Antibody Fv variants against a streptococcal DUF1642 domain-containing protein

The starting design is an antibody Fv, with heavy (HC) and light (LC) chains: VH: QVQLVQSGAEVKKPGASVKVSCKASGYTLKRHVDHWVRQAPGQGLEWMGYIYPYYDQIKYNEKFKGKATMTSDTSASTAYMELSSLRSDDTAVYYCARNIPYSDIMGYWGQGTTVTVSS VL: DIVMTQSPSTLSASVGDRVTITCKASQSINKYLAWYQQKPGKAPKLLISDASTLQSGVPSRFSGSGSGTEFTLTISSLQPDDFATYFCQQYATSTLTFGQGTKLEIK

Its target is a DUF1642 domain-containing protein from Streptococcus: MDGYEIKQEKLYTVEIPDPNRPDIATFLYKENGKVFIGTDIFLDEVPNYKWKNEPENQLTESEIKKDFEWAWQFREEVD

Folding the sequences together gives this model.
Amino acid sequence: MDGYEIKQEKLYTVEIPDPNRPDIATFLYKENGKVFIGTDIFLDEVPNYKWKNEPENQLTESEIKKDFEWAWQFREEVD
Amino acid sequence: QVQLVQSGAEVKKPGASVKVSCKASGYTLKRHVDHWVRQAPGQGLEWMGYIYPYYDQIKYNEKFKGKATMTSDTSASTAYMELSSLRSDDTAVYYCARNIPYSDIMGYWGQGTTVTVSS
Amino acid sequence: DIVMTQSPSTLSASVGDRVTITCKASQSINKYLAWYQQKPGKAPKLLISDASTLQSGVPSRFSGSGSGTEFTLTISSLQPDDFATYFCQQYATSTLTFGQGTKLEIK
Repeated sequence: MDGYEIKQEKLYTVEIPDPNRPDIATFLYKENGKVFIGTDIFLDEVPNYKWKNEPENQLTESEIKKDFEWAWQFREEVD
Repeated sequence: QVQLVQSGAEVKKPGASVKVSCKASGYTLKRHVDHWVRQAPGQGLEWMGYIYPYYDQIKYNEKFKGKATMTSDTSASTAYMELSSLRSDDTAVYYCARNIPYSDIMGYWGQGTTVTVSS
Repeated sequence: DIVMTQSPSTLSASVGDRVTITCKASQSINKYLAWYQQKPGKAPKLLISDASTLQSGVPSRFSGSGSGTEFTLTISSLQPDDFATYFCQQYATSTLTFGQGTKLEIK
């Protein structure tokens, strides 16, 4: 049988908008195999994308959709 | 959990400087925000600023710009605050505090460092 | 900067009393308010976050309420351990500010 395909899962970051606190990041992250919502502080004047390169903030579609399917709409593909 | 242990009390003369240390131990996080908070004798709490080593960012309360200098040594898990050109009204307890992981709230506090400035 | 104003500055009360401490913000801070307890010679201890969320290990006699510009900390039945100074603190912006404190004294 030569017809199967090996699929590498794509990774995503998920930043949840919070218009009440524009200088705070709200995002999904993984710890010990479970996905959580976290927050972090940014300075207003300095955009920061560095957190998107951290492996714990890079999630698969299935990891996101298990408990946070509503947040899938806010995904950004890694790479 | 995180514990913050500060350097010991200091007695200084006006015009001197002092450097207070704050060493973190226990659970270590890559992204951590360390604050410094001042409390003059019999007075309330004043936020002095924070250092965020992950982003190489420091924010000072305007009141303390030029007085305080915050630095961090992440390899030693230690934050520092230096006060320059000390005056008697710099006499206070200085606290370090750290945000709860993945949060923006100061949940862990050092024991405080008393700095006394007298002639 | 967002100015946080607490009232009263000093409150005298007896064990068993219900007390309320208020905190007013100079502009809306939504729910982004914390309450701290501080005893003499000790660091502040976080009691409440997000205006009303009790921290782990904080007795249920403590409660917080409010949003926008006006907030309250309530202790439903004072215990001897509760005589301390209480501070509110806003974190709606990255420039953090504390209220001036409310000292709760034994009557």

Numbering runs sequentially along each chain. Every structure and effect on binding here comes from computation, not experiment.

The heavy chain makes most of the interface. In CDR-H3, HC Tyr102 and Ser103 form backbone hydrogen bonds with a target strand at Thr39, while HC Asp104 pairs with target Arg21. CDR-H2 covers target Asp40, Ile41 and Leu43 and reaches Lys50 and Glu54. In CDR-H1, HC Lys30 and Arg31 form salt bridges with target Glu54 and Asp40, respectively. The light chain meets the target loop carrying Asp18, Arg21 and Asp23.

1. LC Y91W enlarges a CDR-L3 tyrosine that only grazes target Arg21. If it is introduced, binding is predicted to weaken. The mutant cannot be placed reliably on the target, so poor accommodation of the larger ring is only a guess.

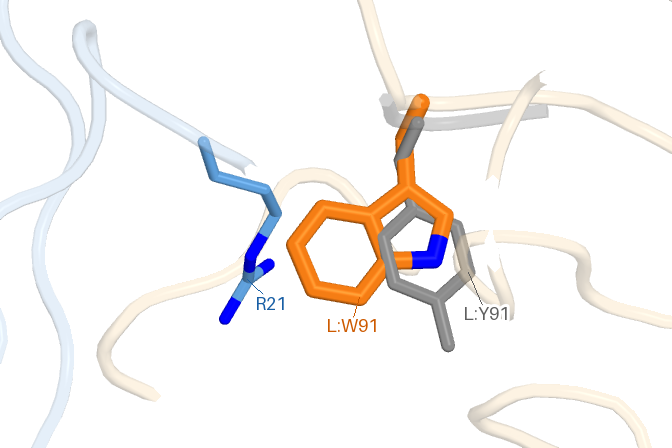
LC Y91W near target Arg21, overlaid on the incumbent's pose, with the old side chain gray, the new one orange and target residues blue. In every panel, a dashed line is a polar contact in that particular model; the text counts only contacts that most of the models share.

2. HC Y55P + LC Y32M replaces two tyrosines: the first rests on target Asn48 and Lys50, and the second hydrogen-bonds to target Asp18 and lies against Arg21. In this mutant, the modelled interaction is weakened. No dependable structure emerges. Lost aromatic packing or proline's restriction of the CDR-H2 backbone could be responsible.

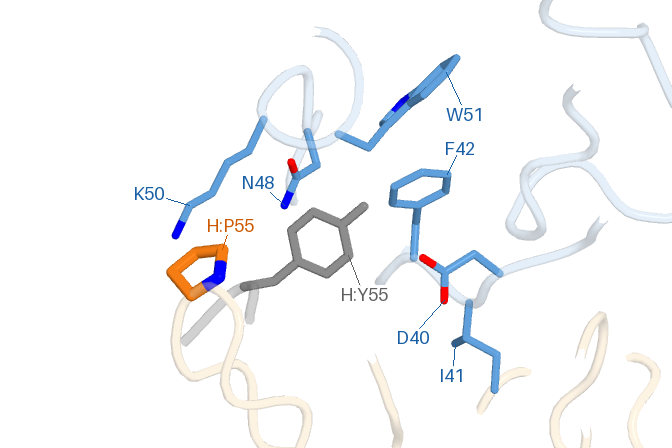
HC Y55P overlaid on the incumbent's pose, near target Asn48, Lys50 and Trp51.

3. HC Y50R + LC Y32W changes a tyrosine covering target Ile41 and Leu43, along with the partner of target Asp18 and Arg21. Introducing the pair lowers predicted binding. The new contacts are uncertain. A charge against two aliphatic side chains may be costly, but the tryptophan could also contribute.

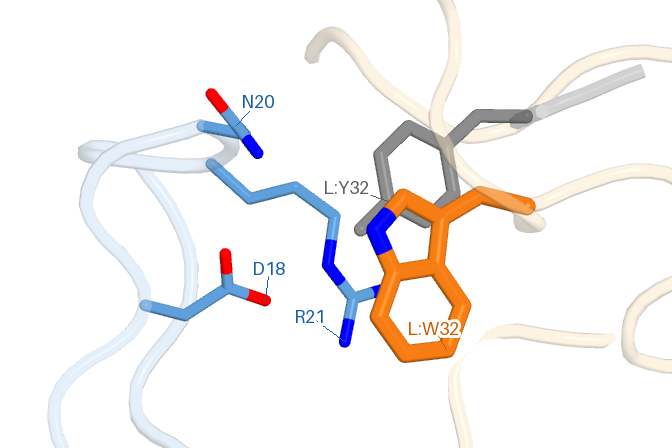
LC Y32W with target Asp18, Asn20 and Arg21.

4. HC Q57E puts a negative charge on a CDR-H2 residue that leans on target Leu43. With this substitution, binding is expected to weaken. The binding geometry is unresolved, although target Asp44 and Glu45 directly follow Leu43, making repulsion plausible.

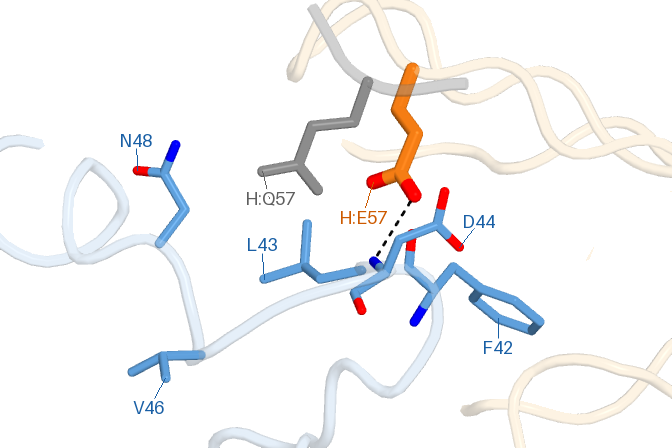
HC Q57E with target Leu43, Asp44 and Val46.

5. HC Y50F + HC Y102F removes two hydroxyls. HC Tyr50 contacts target Ile41 and Leu43, while HC Tyr102 lies against target Phe27 and Tyr29 and pairs with the Thr39 backbone. In this mutant, predicted binding is about the same, and the starting design remains the incumbent. The pose shifts, however: HC Phe50 keeps target Ile41, HC Phe102 moves to target Phe36, and both CDR-H1 salt bridges and the HC Tyr52 bond to target Asp40 disappear. New CDR-H1 contacts with target Tyr29, Glu31 and Asn57 may compensate.

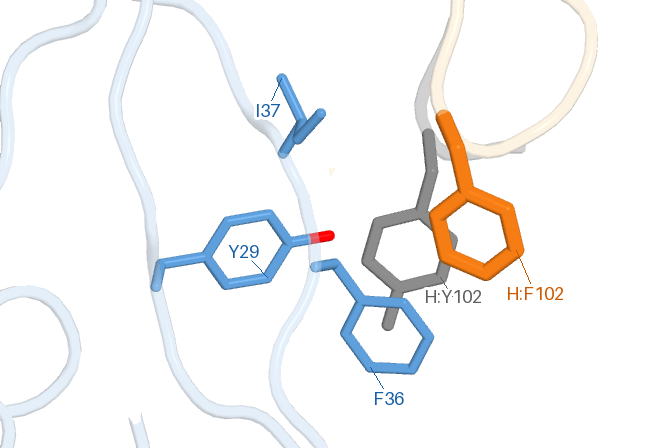
HC Y102F with target Tyr29, Phe36 and Ile37, the incumbent overlaid on the mutant's pose.

6. HC Y102I swaps the ring against target Phe27 and Tyr29 for a branched aliphatic group. Introducing it lowers computed binding. The mutant has no trustworthy placement, but a flat ring probably suits this aromatic patch better.

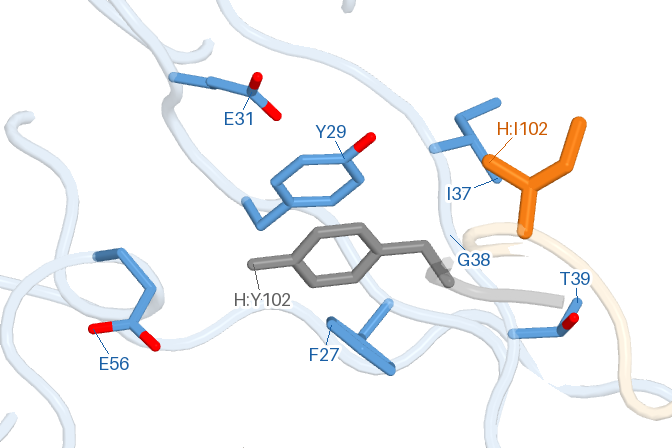
HC Y102I overlaid on the incumbent's pose, near target Phe27, Tyr29 and Thr39.

7. LC T93Y enlarges a CDR-L3 residue in marginal contact with target Asp23. If it is introduced, binding is predicted to weaken. The modelled complex is too uncertain to show why.

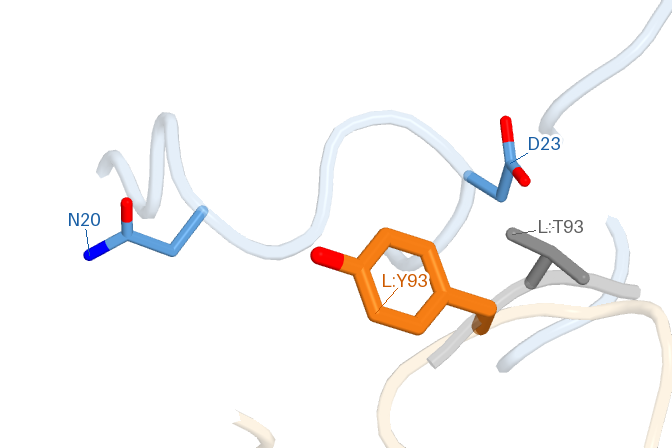
LC T93Y with target Asn20 and Asp23.

8. HC Y27H + LC A92L changes a CDR-H1 tyrosine with no persistent target contact and a CDR-L3 alanine that just brushes target Arg21. In this mutant, the predicted interaction is greatly strengthened, and it becomes the incumbent. LC Leu92 packs against target Arg21 and hydrogen-bonds to it through its own backbone, while HC His27 stays out of steady contact. Elsewhere, HC Arg31 gains a hydrogen bond to target Asn57, and LC Tyr32 loses its bond to target Asp18. Leucine may cover the arginine's aliphatic stem, though neither substitution is tested alone.

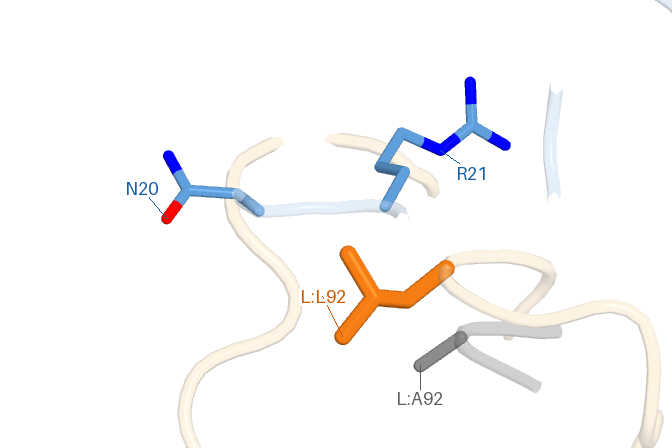
LC A92L with target Asn20 and Arg21.

9. LC L92I, made on the new incumbent, replaces the leucine against target Arg21 with its isomer. Introducing it lowers predicted binding. The backbone hydrogen bond survives but the packing does not, suggesting that side-chain shape matters here beyond hydrophobicity.

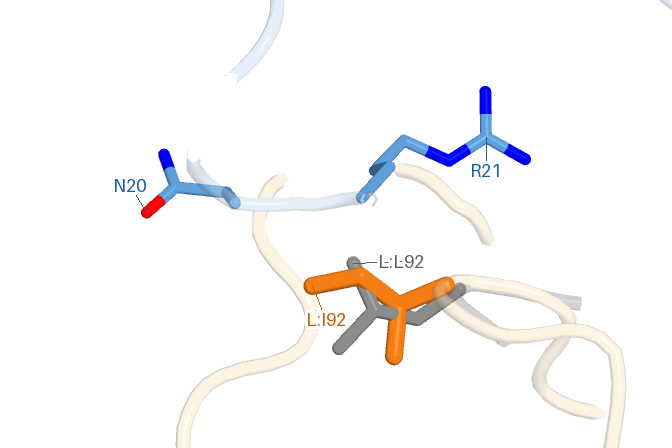
LC L92I with target Asn20 and Arg21.

10. HC Y54D replaces a CDR-H2 tyrosine that nestles against target Lys50, Trp51 and Glu54 and hydrogen-bonds to Lys50 and Glu54. With this substitution, binding is expected to weaken. The aspartate hardly reaches target Lys50, and the links from HC Lys30 to target Glu54 and HC Arg31 to target Asn57 are lost. A short acid probably fills the site poorly and may repel the nearby glutamate.

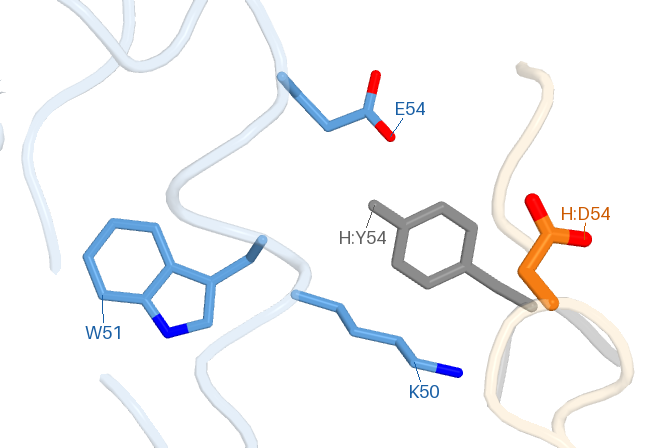
HC Y54D with target Lys50, Trp51 and Glu54.

11. HC D56G + LC S94T alters a CDR-H2 aspartate without lasting target contacts and a serine that hydrogen-bonds to target Asp23 through both backbone and side chain. In this mutant, the modelled interaction is greatly weakened. LC Thr94 loses both bonds and touches target Ile41 instead. Its extra methyl may disturb the bonding geometry, while glycine may loosen CDR-H2.

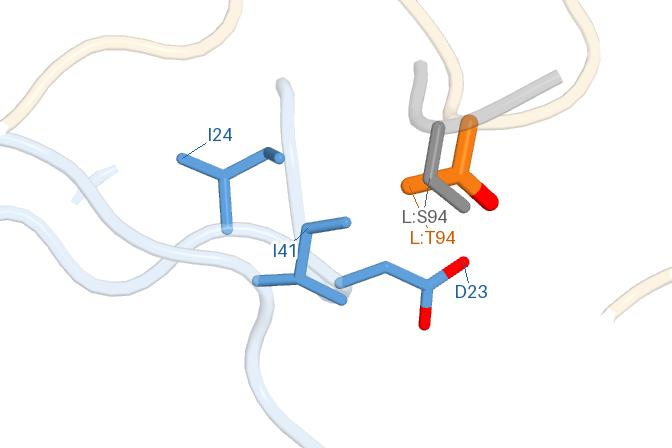
LC S94T with target Asp23, Ile24 and Ile41.

12. HC Q57K + HC Y102H changes the glutamine on target Leu43 and the tyrosine on target Phe27, Tyr29 and Thr39, which in this incumbent also hydrogen-bonds to target Glu56. Introducing both lowers computed binding. HC Lys57 keeps target Leu43 and adds a salt bridge to Glu45. HC His102 retains target Tyr29 and Thr39 but loses Phe27 and Glu56, and HC Arg31 releases target Asn57. These losses seem to outweigh the new charge pair.

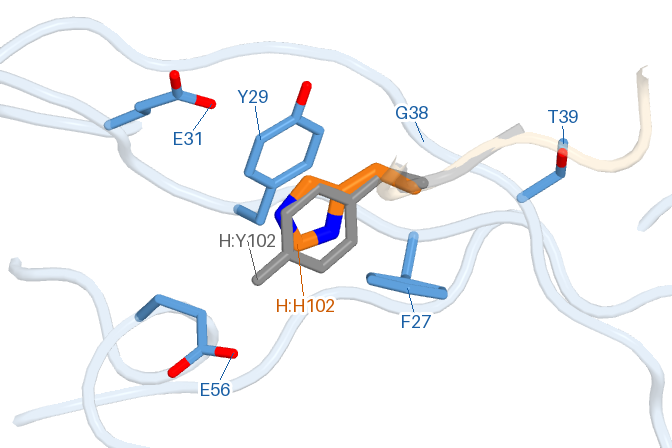
HC Y102H with target Phe27, Tyr29, Thr39 and Glu56.

13. HC Y55A truncates a tyrosine that now rests on target Leu43. If it is introduced, binding is predicted to weaken. The alanine touches target Asn48, and new polar contacts include a salt bridge from HC Asp56 to target Lys50. However, HC Ser103 and Asp104 lose backbone hydrogen bonds to target Thr39, so the ring may help seat the whole heavy chain.

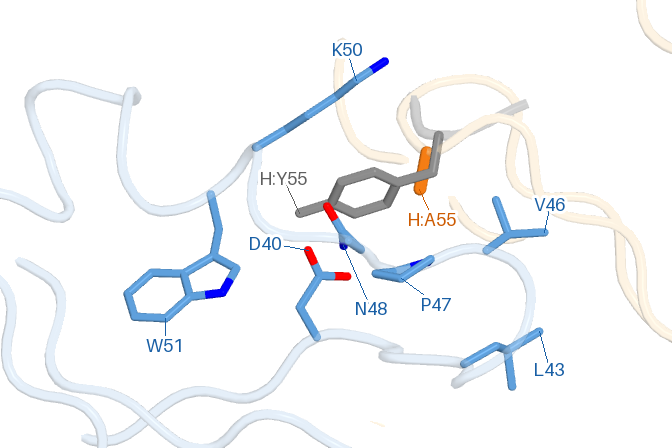
HC Y55A with target Leu43, Asn48 and Lys50.

14. HC Y54K + HC D104E replaces the tyrosine on target Lys50, Trp51 and Glu54 and lengthens the aspartate that bonds to target Arg21 and Thr39. In this mutant, the computed interaction is weakened. HC Lys54 forms a salt bridge with target Glu54, but HC Lys30 loses its own. HC Glu104 keeps its side-chain bonds while losing the backbone bond to target Thr39. Trading one salt bridge for another probably cannot repay the missing ring.

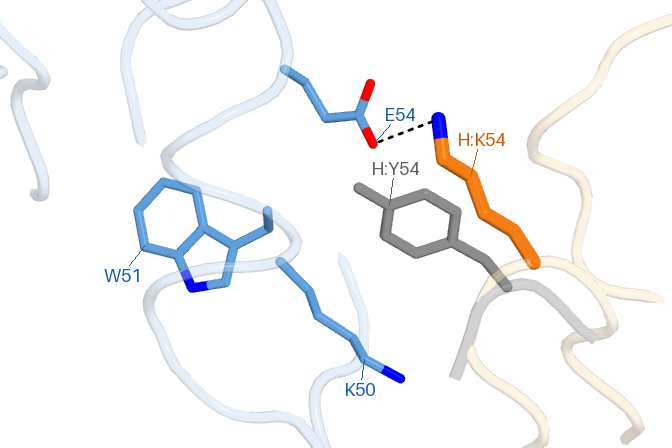
HC Y54K with target Lys50, Trp51 and Glu54.

15. HC Y52M + LC Y32E removes one tyrosine that hydrogen-bonds to target Asp40 and covers Asp40 and Ile41, and another that lies against target Arg21. Introducing the pair sharply lowers predicted binding. No reliable arrangement is found. Losing rings on two separate target patches is a plausible cause, with their shares unknown.

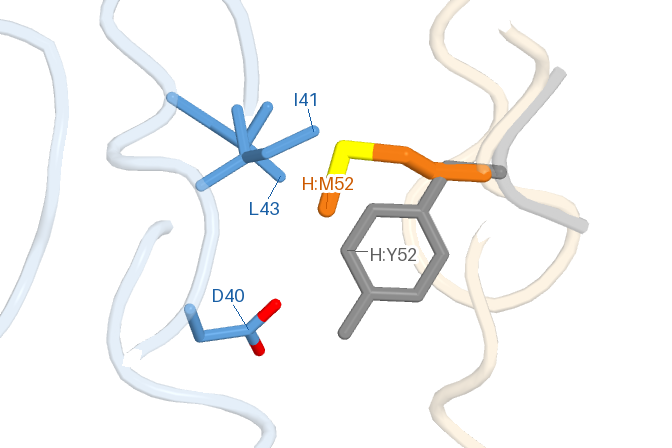
HC Y52M overlaid on the incumbent's pose, near target Asp40, Ile41 and Leu43.

16. HC D104T neutralizes the CDR-H3 residue that forms a salt bridge with target Arg21 and hydrogen bonds with Thr39. With this substitution, binding is predicted to improve, and the mutant becomes the incumbent. HC Thr104 gives up those bonds and fits against target Thr39 and Asp40, while LC Ser94 gains contact with target Ile41. A neutral side chain may be cheaper to bury and better tolerated beside the target's aspartate.

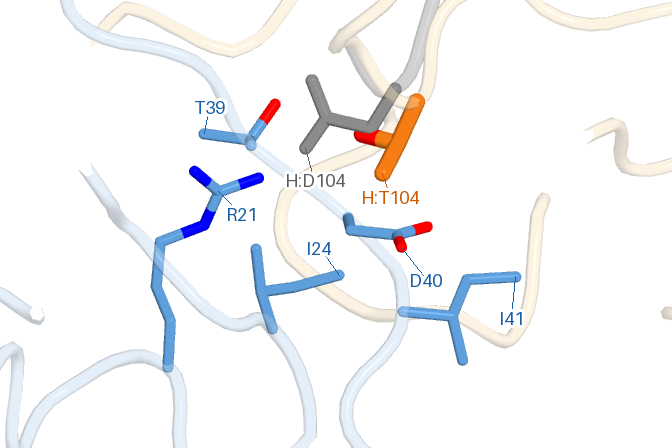
HC D104T with target Arg21, Thr39, Asp40 and Ile41.

The best design overall, predicted to bind far better than the start, carries HC Y27H + HC D104T + LC A92L: VH: QVQLVQSGAEVKKPGASVKVSCKASGHTLKRHVDHWVRQAPGQGLEWMGYIYPYYDQIKYNEKFKGKATMTSDTSASTAYMELSSLRSDDTAVYYCARNIPYSTIMGYWGQGTTVTVSS VL: DIVMTQSPSTLSASVGDRVTITCKASQSINKYLAWYQQKPGKAPKLLISDASTLQSGVPSRFSGSGSGTEFTLTISSLQPDDFATYFCQQYLTSTLTFGQGTKLEIK

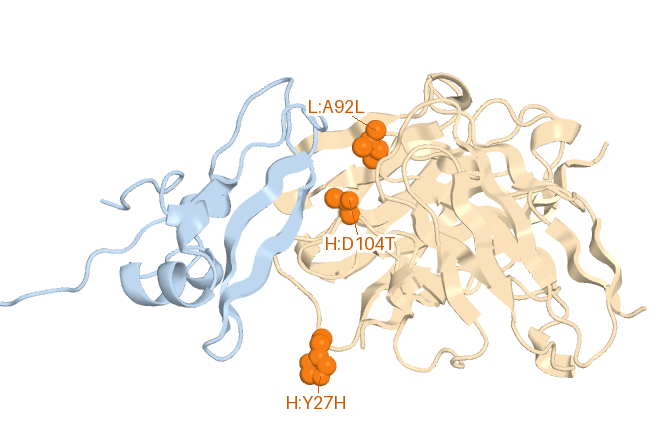
The final complex, with the target pale blue, the binder pale orange and side chains that differ from the start as orange spheres.

The predictions favor a binder that pairs its CDR-H3 backbone with target Thr39 and surrounds that strand with aromatic rings. In the confidently modelled final interface, HC Tyr50 and Tyr52 cover target Ile41, with Tyr52 also bonding to target Asp40. HC Tyr55 and Gln57 cover target Leu43, HC Tyr54 fits against target Lys50, Trp51 and Glu54, and HC Tyr102 meets target Phe27, Tyr29 and Glu56. Basic HC Lys30 and Arg31 complement target Glu54 and Glu56, while HC position 104 does better with a small neutral threonine than with aspartate.

On the light chain, the favored set is Leu92 and Tyr32 against target Arg21, with Ser94 hydrogen-bonding to target Asp23. The predictions argue against stripping rings from CDR-H2 or HC position 102, placing an acid at HC position 57, enlarging LC positions 91 or 93, and adding a beta branch at LC position 92 or possibly 94. A new salt bridge does not rescue predicted binding in any mutant that also gives up an interface tyrosine.